Fitting a helical minibinder to the putative HNH nuclease YajD

The chemical problem at this site on YajD, a putative HNH nuclease from Eubacteriales, was how to cover a patch of aliphatic side chains bordered by polar and charged groups. Nonpolar surfaces reward a close fit, whereas a polar group buried alongside them needs a partner to replace the water it loses. All structures and effects described here were computed, and none came from a binding measurement.

Target sequence: MALKKLCAKCGRIIDYGNRYCDRCQVIADKMKKDRSKNYNRNNRDKETQSFYNSSEWKAIVSVVKLRDQGLCLHCLSKNKLSYYNAIHHIEELKENKDKALDIDNLICLCRSCHAKIHSEYKTKNKSELQNKLRELVGGYNKVL

Starting binder, 63 residues: QEITVSKEELKMAKAHYKRAKKLYKKLKKKSDKSDAYERMLKHAYKILKRAKARYKFALKLQQ

Backbone model:
Amino acid sequence: MALKKLCAKCGRIIDYGNRYCDRCQVIADKMKKDRSKNYNRNNRDKETQSFYNSSEWKAIVSVVKLRDQGLCLHCLSKNKLSYYNAIHHIEELKENKDKALDIDNLICLCRSCHAKIHSEYKTKNKSELQNKLRELVGGYNKVL
Amino acid sequence: QEITVSKEELKMAKAHYKRAKKLYKKLKKKSDKSDAYERMLKHAYKILKRAKARYKFALKLQQ
């Protein structure tokens, strides 16, 4: 009686000693090949990781938190107090690396506002939302 | 109508000023300054000036 196990990908019953069934093995081999081809493109991900570990990024995070007093500026614009959860790039890092350390491109947001804004960034409303966020940063600096 | 400042508001203004001063001093110590770091240092100084002015104003209104 041969030992049985489940295919690691689809869950079909297969003989012990194989990780995948025949169909999933073909897919896994193709994915392994595609992963090798894409490895050099992931060098940009290493650049991004290095950026977020940089002393410059850590310093600007401290300045932005101090500027926004640790509050979500989007909530504050609606007369609500909420602590920030993330510092958001108004023009995203992949969109414009030249503004990655531009304080006027950075805004403190709470978790819920950050999630809503990311969702809306996937729509045609992105540019309008970016302008709104720029106004929040600019207006907060003038009032304070 | 009289404009006054609570003890809690004064305490918060002082704490914010002290944090701004500490951050500015830390950033200014760095000898290697890129253009981006220079811009950040200017912003930190602006925040410090504003925080100082607010704290001084809050002190005047405490009475």
């Amino acid at each position: 009686m041969a030992l049985k196990k489940l295919c690691a990908k689809c869950g079909r019953i297969i003989d012990y000693g194989n990780r995948y069934c025949d169909r999933c093995q073909v897919i896994a081999d193709k994915m392994k090949k595609d992963r090798s081809k894409n490895y050099n493109r992931n060098n940009r991900d290493k650049e991004t990781q290095s950026f977020y570990n940089s002393s410059e990024w850590k310093a600007i995070v401290s300045v932005v938190k101090l500027r926004d007093q640790g509050l979500c500026l989007h909530c504050l614009s609606k007369n609500k107090l909420s602590y920030y959860n993330a510092i958001h790039h108004i023009e995203e890092l992949k969109e414009n690396k030249d503004k990655a350390l531009d304080i006027d491109n950075l805004i403190c947001l709470c978790r819920s506002c950050h999630a809503k804004i990311h969702s809306e960034y996937k729509t045609k409303n992105k540019s309008e939302l970016q302008n709104k966020l720029r106004e929040l940063v600019g207006g907060y600096n003038k009032v304070l | 109508q009289e404009i006054t400042v609570s003890k809690e508001e004064l305490k918060m203004a002082k704490a914010h000023y002290k944090r701004a001063k500490k951050l500015y001093k830390k950033l200014k110590k760095k000898s290697d300054k890129s253009d981006a770091y220079e811009r950040m240092l200017k912003h930190a100084y602006k925040i410090l000036k504003r925080a100082k002015a607010r704290y001084k104003f809050a002190l005047k209104l405490q009475q």

The binder initially met the target with two helices. On the first, His16 lay against the target's Leu66 and Gln69, Ala20 against Leu66, and Leu23 against Ser62, Val63 and Leu66. On the second, Met40 covered the target's Ala59, Ile60 and Val63, His43 touched Ile103, and Ile47 rested on Leu66 and Arg67. Farther along, the binder's Arg50 packed against Asn141 and Leu144 and hydrogen-bonded to their backbone, while Arg54 also met Leu144. Each mutant carried one substitution in the binder and was compared with the incumbent, the best design up to that point.

The first mutant changed alanine 44 to aspartate, in the second helix, and was predicted to bind far worse. The alanine had only grazed the target's Val63, and with aspartate there the complex could not be placed reliably. A carboxylate beside a valine has nothing to compensate it for shedding water, so the likely problem was a charge in a tight, nonpolar space.

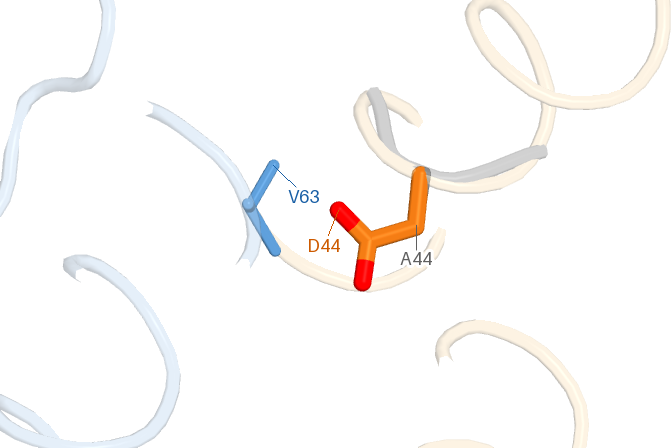
Alanine 44 to aspartate, laid onto the earlier design's pose near Val63, with the old side chain in gray, the new one in orange and target residues in blue. These views use one predicted model apiece and draw its polar contacts as dashes; a bond that most other predictions lack is treated as absent in the text.

Changing arginine 39 to valine, also in the second helix, was computed to be unfavorable. Neither side chain made a lasting contact with the target. Nearby, the binder's Tyr37 picked up the target's Ala59, and Met40 traded Val63 for Glu56. Any effect was therefore probably indirect, perhaps a small shift in how the helix sat.

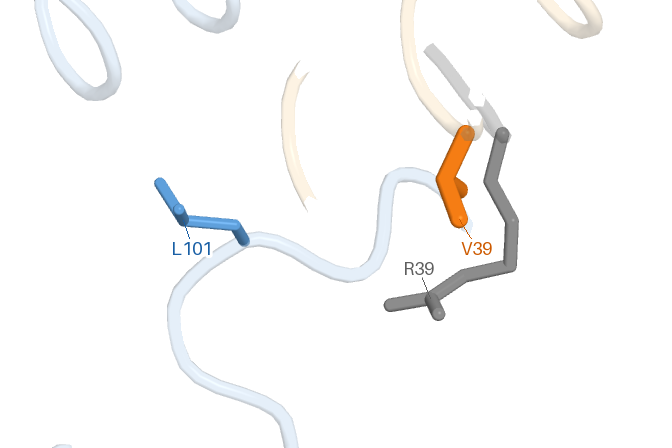
Arginine 39 to valine, shown with the target's Leu101.

In the first helix, alanine 20 to methionine gave a mutant expected to be a much weaker binder. Alanine had sat directly against the target's Leu66, and the mutant had no dependable bound arrangement. Methionine suits leucine chemically, which suggested that the difficulty was a lack of room.

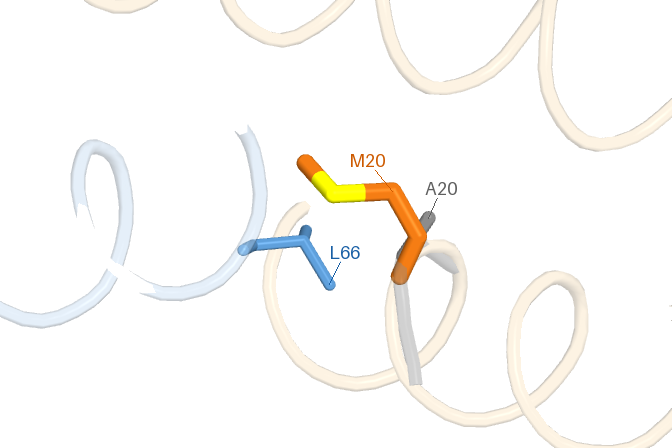
Alanine 20 to methionine, superimposed on the earlier design's pose beside the target's Leu66.

Alanine 20 to phenylalanine was strongly disfavored by the calculation. Again the close contact with Leu66 gave way to an uncertain complex. If a flexible chain could not fit here, a rigid ring would presumably have even fewer ways to avoid a clash.

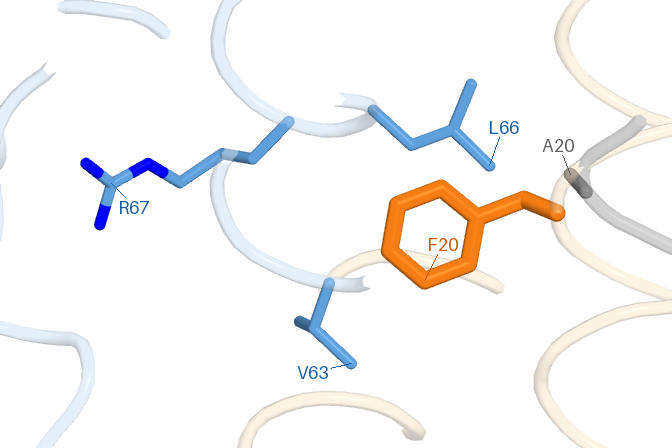
Alanine 20 to phenylalanine, with the target's Val63, Leu66 and Arg67.

With arginine 39 to glycine, predicted binding was essentially unchanged, and the starting design remained the incumbent. Glycine brushed the target's Ile103, where arginine had held no steady contact. The arginine side chain thus seemed dispensable, and its loss was unlikely to explain the valine result.

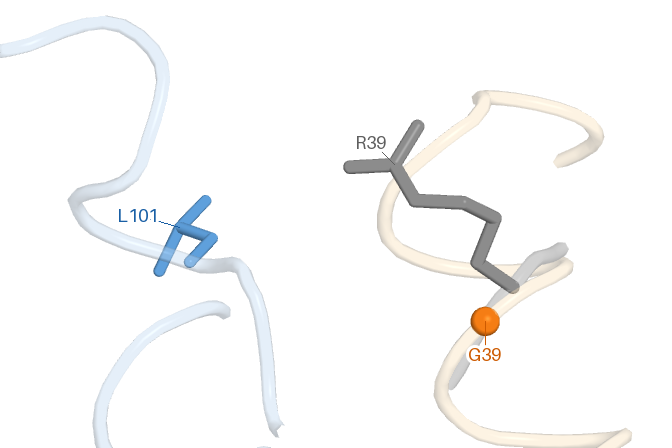
Arginine 39 to glycine, drawn alongside the target's Leu101.

The mutant carrying histidine 16 to proline was predicted to bind worse. Histidine had packed against the target's Leu66 and Gln69, while the proline version could not be positioned with confidence. Proline lacks the amide hydrogen that a helix uses for its own hydrogen bonds, so it may have distorted the first helix as well as removing a contact.

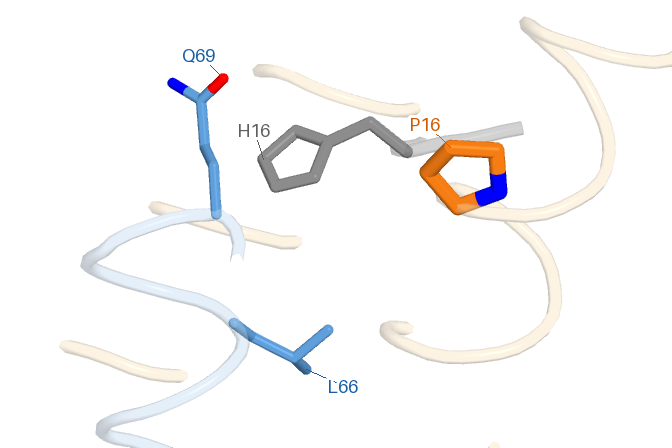
Histidine 16 to proline, with Leu66 and Gln69 of the target.

Next came arginine 39 to isoleucine, which was expected to make a weaker binder. Although arginine had no stable contact to lose, the mutant's placement on the target became unreliable. Isoleucine and valine both branch at the beta carbon, and bulk so near the backbone may have been awkward here. Poor helix formation alone was not a sufficient explanation, because glycine, an even poorer helix former, had been tolerated.

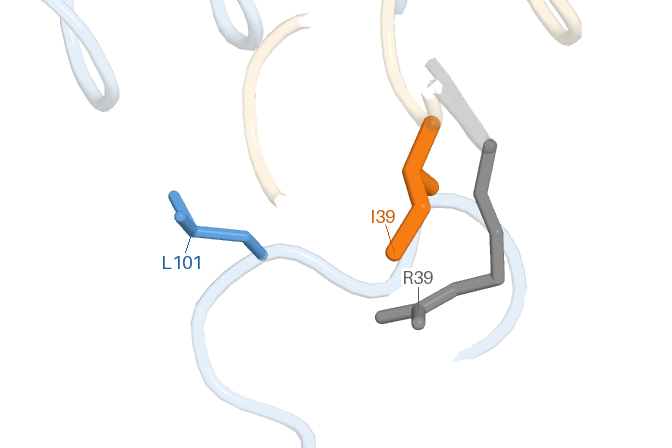
Arginine 39 to isoleucine, in a view that includes the target's Leu101.

Histidine 43 to tyrosine, in the second helix, was computed to be highly favorable, and this mutant became the incumbent. Histidine had touched only the target's Ile103. Tyrosine kept that contact, extended across Val63 and Arg67, and hydrogen-bonded to Asp104 and Asn141. It appeared well matched to a mixed surface, with a ring for the nonpolar atoms and a hydroxyl for the polar groups beyond them. Earlier in the same helix, the binder's Tyr37 also settled against Glu56 and Ala59 and formed a hydrogen bond to the backbone of Ser55, so part of the gain may have come from better seating of the whole helix.

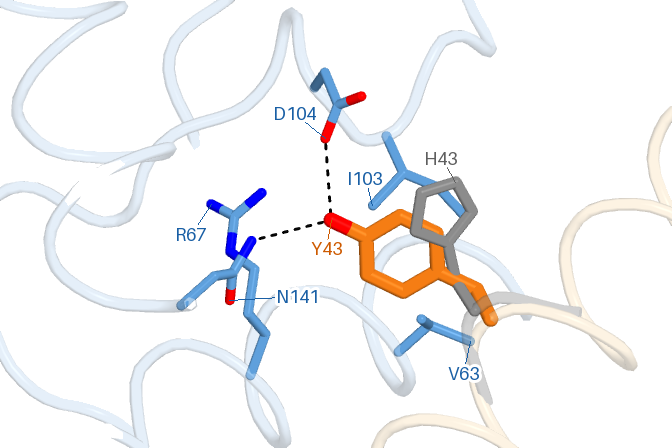
Histidine 43 to tyrosine among the target's Val63, Arg67, Ile103, Asp104 and Asn141.

On this new background, tyrosine 37 to histidine was predicted to bind much worse. Tyrosine's packing on Glu56 and Ala59 and its bond to the Ser55 backbone were replaced by a complex with no well-defined geometry. The smaller, more polar imidazole probably could not cover the same stretch of the target's helix.

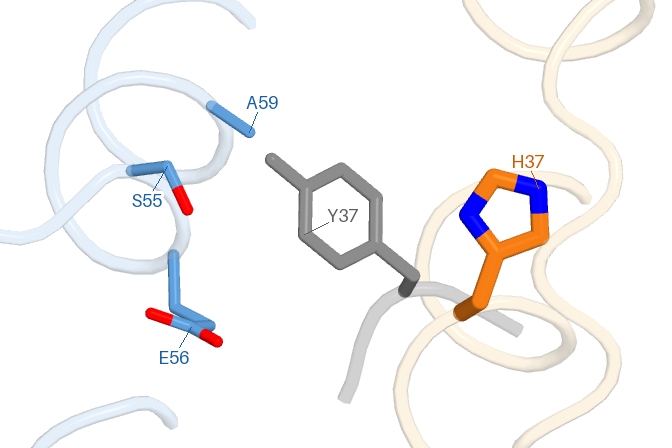
Tyrosine 37 to histidine, with the target's Ser55, Glu56 and Ala59.

For tyrosine 37 to tryptophan, the calculation showed no clear preference, and tyrosine stayed. Tryptophan still lay on Glu56 and Ala59 but made no hydrogen bond to Ser55. Elsewhere, the binder's Met40 exchanged Glu56 for Ile103, and Tyr43 lost touch with Val63. A broad aromatic face seemed to matter more at position 37 than that particular hydrogen bond.

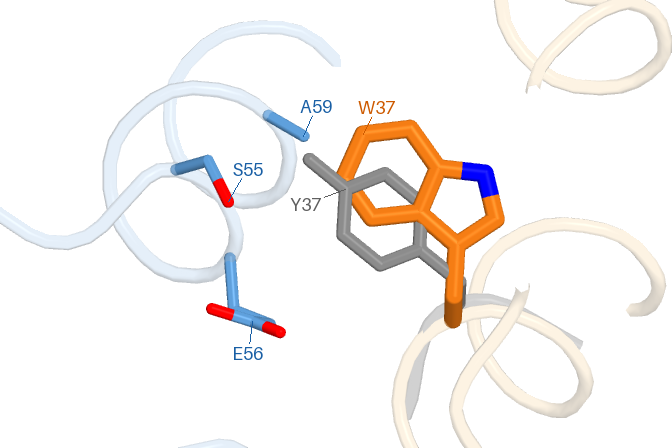
Tyrosine 37 to tryptophan, next to Ser55, Glu56 and Ala59 on the target.

One helical turn along, methionine 40 to tryptophan was heavily disfavored by the calculation. In the incumbent, methionine lay on the target's Glu56, Ala59, Ile60 and Val63. Tryptophan gave up Val63, reached Leu101 and Ile103, and hydrogen-bonded to the Leu101 backbone. Meanwhile, the binder's Tyr37 lost its hold on Ser55 and Glu56. The bulky indole may have pushed that end of the helix out of position, a reminder that new contacts at one residue can come at a neighbor's expense.

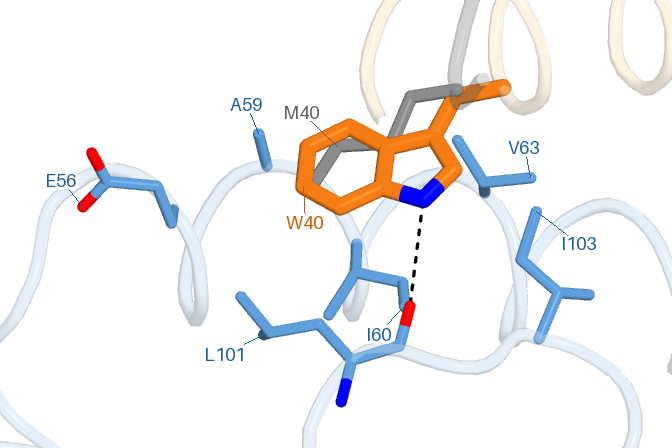
Methionine 40 to tryptophan, with the target's Glu56, Ala59, Ile60, Val63, Leu101 and Ile103.

Tyrosine 43 to phenylalanine produced a mutant expected to be a far weaker binder. The ring still packed against Val63, Arg67 and Ile103, but the hydrogen bonds to Asp104 and Asn141 were gone. The binder's Tyr37 also lost its contacts with Ser55, Glu56 and Ala59, although Leu27 gained one with Ala59. Because the two side chains differ only by a hydroxyl, this comparison singled out that group as important, perhaps both for its own bonds and for keeping the helix in register.

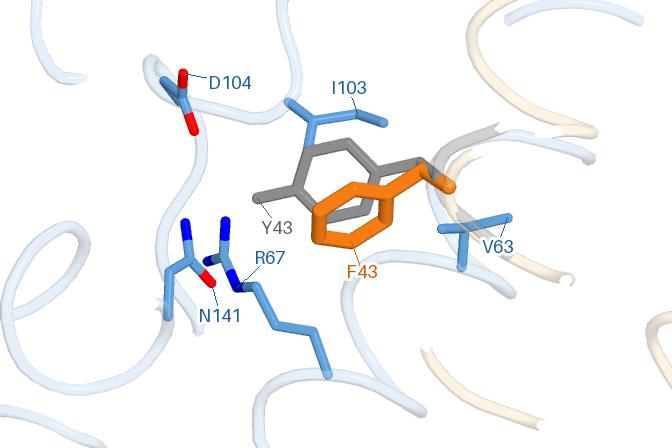
Tyrosine 43 to phenylalanine, surrounded by the target's Val63, Arg67, Ile103, Asp104 and Asn141.

Back in the first helix, arginine 19 to asparagine was computed to be about neutral and was not kept. Both side chains only skimmed the target's Leu66. Neither the length nor the positive charge of arginine appeared to count for much at this edge of the interface.

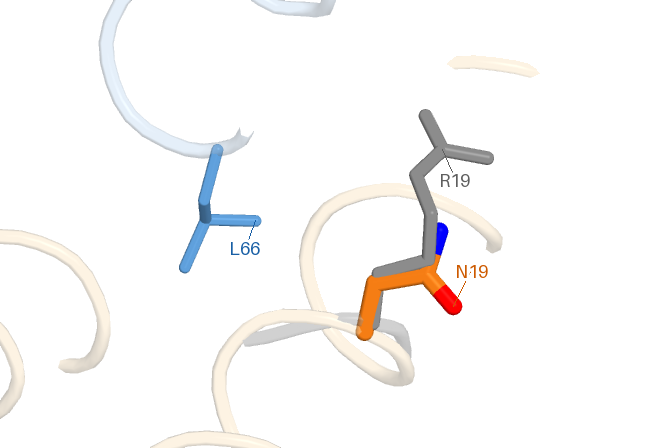
Arginine 19 to asparagine, near the target's Leu66.

Arginine 19 to glutamine left the mutant predicted to bind about as well as the incumbent. Glutamine made the same glancing contact with Leu66, and the binder's Arg50 picked up packing against Asn141 without evident benefit. This again suggested a peripheral position, and arginine was retained.

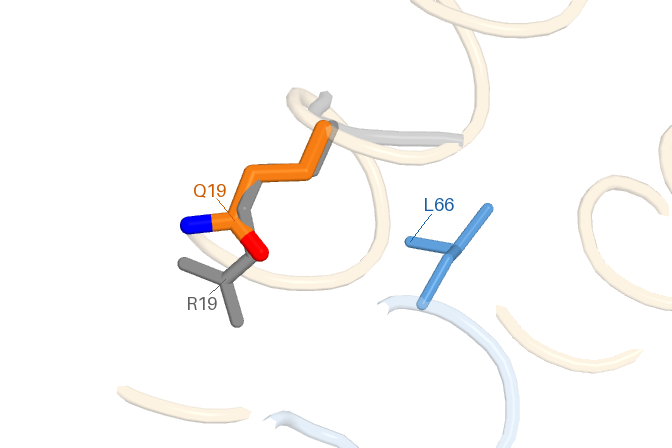
Arginine 19 to glutamine, also shown with the target's Leu66.

At the adjacent position, alanine 20 to lysine was computed to be very unfavorable. The snug contact with Leu66 was replaced by no trustworthy binding mode. Lysine would bring a charge toward a nonpolar surface, but its size was probably problem enough, given how the uncharged replacements had fared.

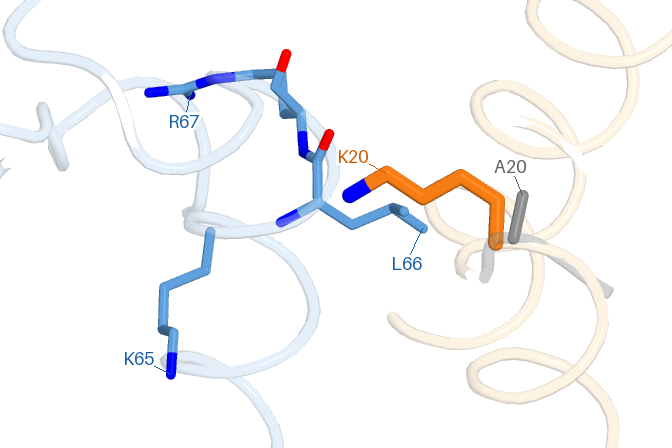
Alanine 20 to lysine, overlaid on the earlier design's pose with the target's Lys65, Leu66 and Arg67.

The calculation strongly disfavored tyrosine 37 to arginine. Where tyrosine had engaged Ser55, Glu56 and Ala59, arginine formed no persistent contact. The binder's Met40 lost Glu56 as well, while Arg50 gained packing on Asn141. A salt bridge to Glu56 might have looked plausible, but none appeared, and a flexible, well-hydrated cation seemed a poor stand-in for a large ring.

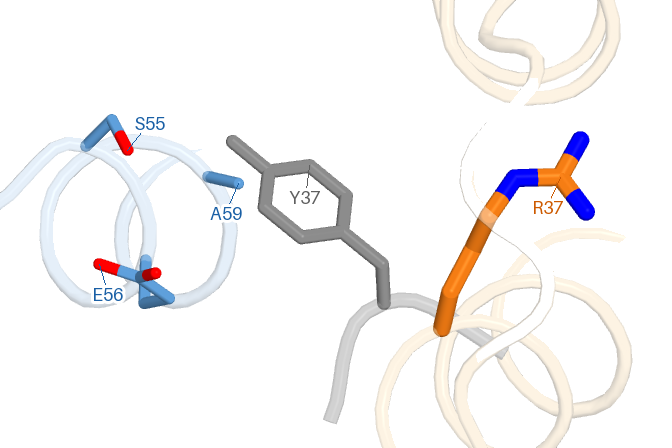
Tyrosine 37 to arginine, with Ser55, Glu56 and Ala59 of the target.

In the loop between the binder's helices, serine 34 to leucine was predicted to bind much worse. Serine and leucine each made only marginal contact with the target's Glu56, so the contacts did not explain the result. One possibility was that a small polar residue helped shape the turn into the second helix.

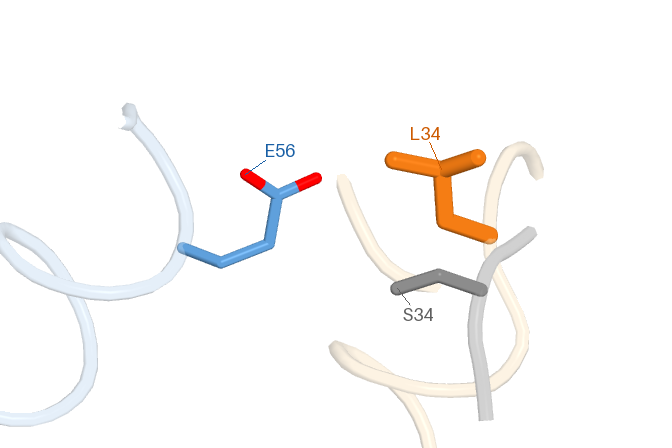
Serine 34 to leucine, beside the target's Glu56.

A much weaker binder was expected from alanine 20 to isoleucine. Alanine's contact with Leu66 once more gave way to a complex that could not be modelled confidently. Flexible, aromatic, charged and branched side chains had now all been disfavored here, and their common feature was being larger than alanine.

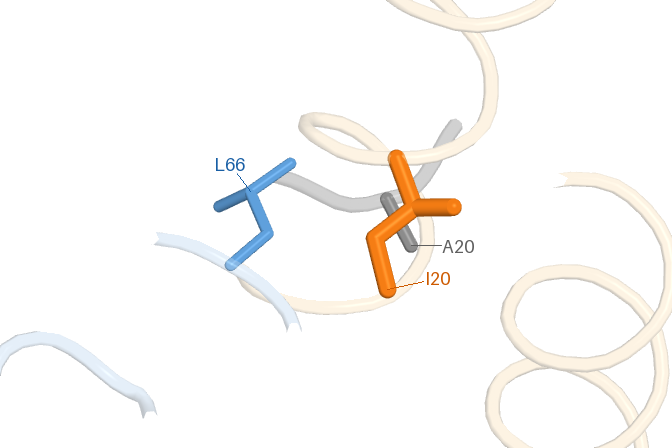
Alanine 20 to isoleucine, against the target's Leu66.

Methionine 40 to isoleucine was favored by the calculation and became the incumbent. Isoleucine kept the contacts with Glu56, Ala59 and Ile60 but no longer reached Val63. The binder's Leu27 gained packing on Ala59, while Tyr37 lost its hydrogen bond to the Ser55 backbone and Tyr43 lost its bond to Asp104. These changes did not by themselves account for the improvement. A compact, less flexible side chain may have let the helices settle closer around Ala59, which would also fit the poor result with tryptophan.

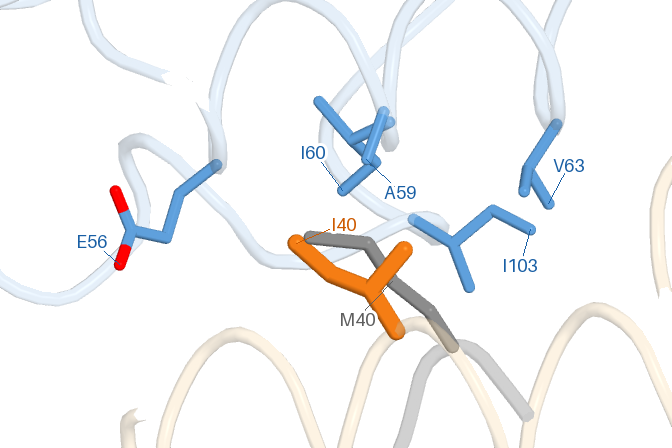
Methionine 40 to isoleucine, with the target's Glu56, Ala59, Ile60, Val63 and Ile103.

That mutant was the best design overall. It carried histidine 43 to tyrosine and methionine 40 to isoleucine, and was predicted to bind far better than the starting design.

Final sequence: QEITVSKEELKMAKAHYKRAKKLYKKLKKKSDKSDAYERILKYAYKILKRAKARYKFALKLQQ

Its interface was modelled with confidence. The binder's Ser34 now hydrogen-bonded to Glu56, and Tyr37 packed along Ser55, Glu56 and Ala59. Tyr43 retained a steady contact only with Ile103, so the hydrogen bonds seen when it was introduced deserved some caution, even though the calculation had clearly preferred it to phenylalanine.

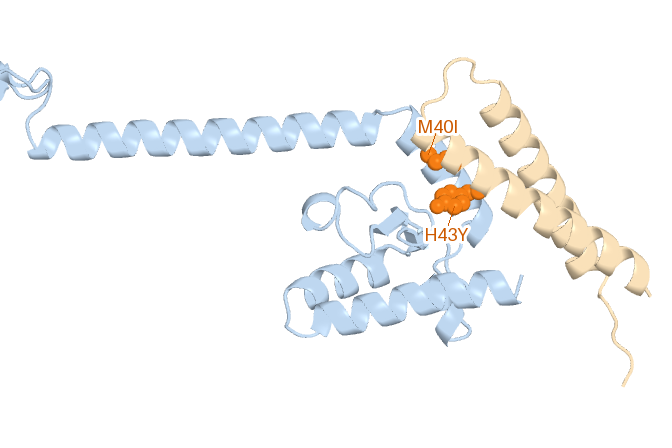
The whole final complex, with the target in pale blue, the binder in pale orange and the side chains that differ from the start as orange spheres.

Taken together, the predictions favored a close nonpolar fit along the target's helix from Ala59 to Leu66. That meant a side chain as small as alanine at binder position 20, a compact aliphatic one such as isoleucine at 40, a large aromatic (tyrosine or tryptophan) at 37, and tyrosine, hydroxyl included, at 43 beside the target's Ile103. His16, Leu23, Leu27 and Ile47 completed the packing, and Arg50 and Arg54 held the target's C-terminal end, though of these only His16 was ever varied. Position 19 accepted the neutral amides tried. The calculation disfavored extra bulk at 20, tryptophan at 40, aspartate at 44, histidine or arginine at 37, beta branching at 39, proline at 16 and leucine in place of the loop serine at 34.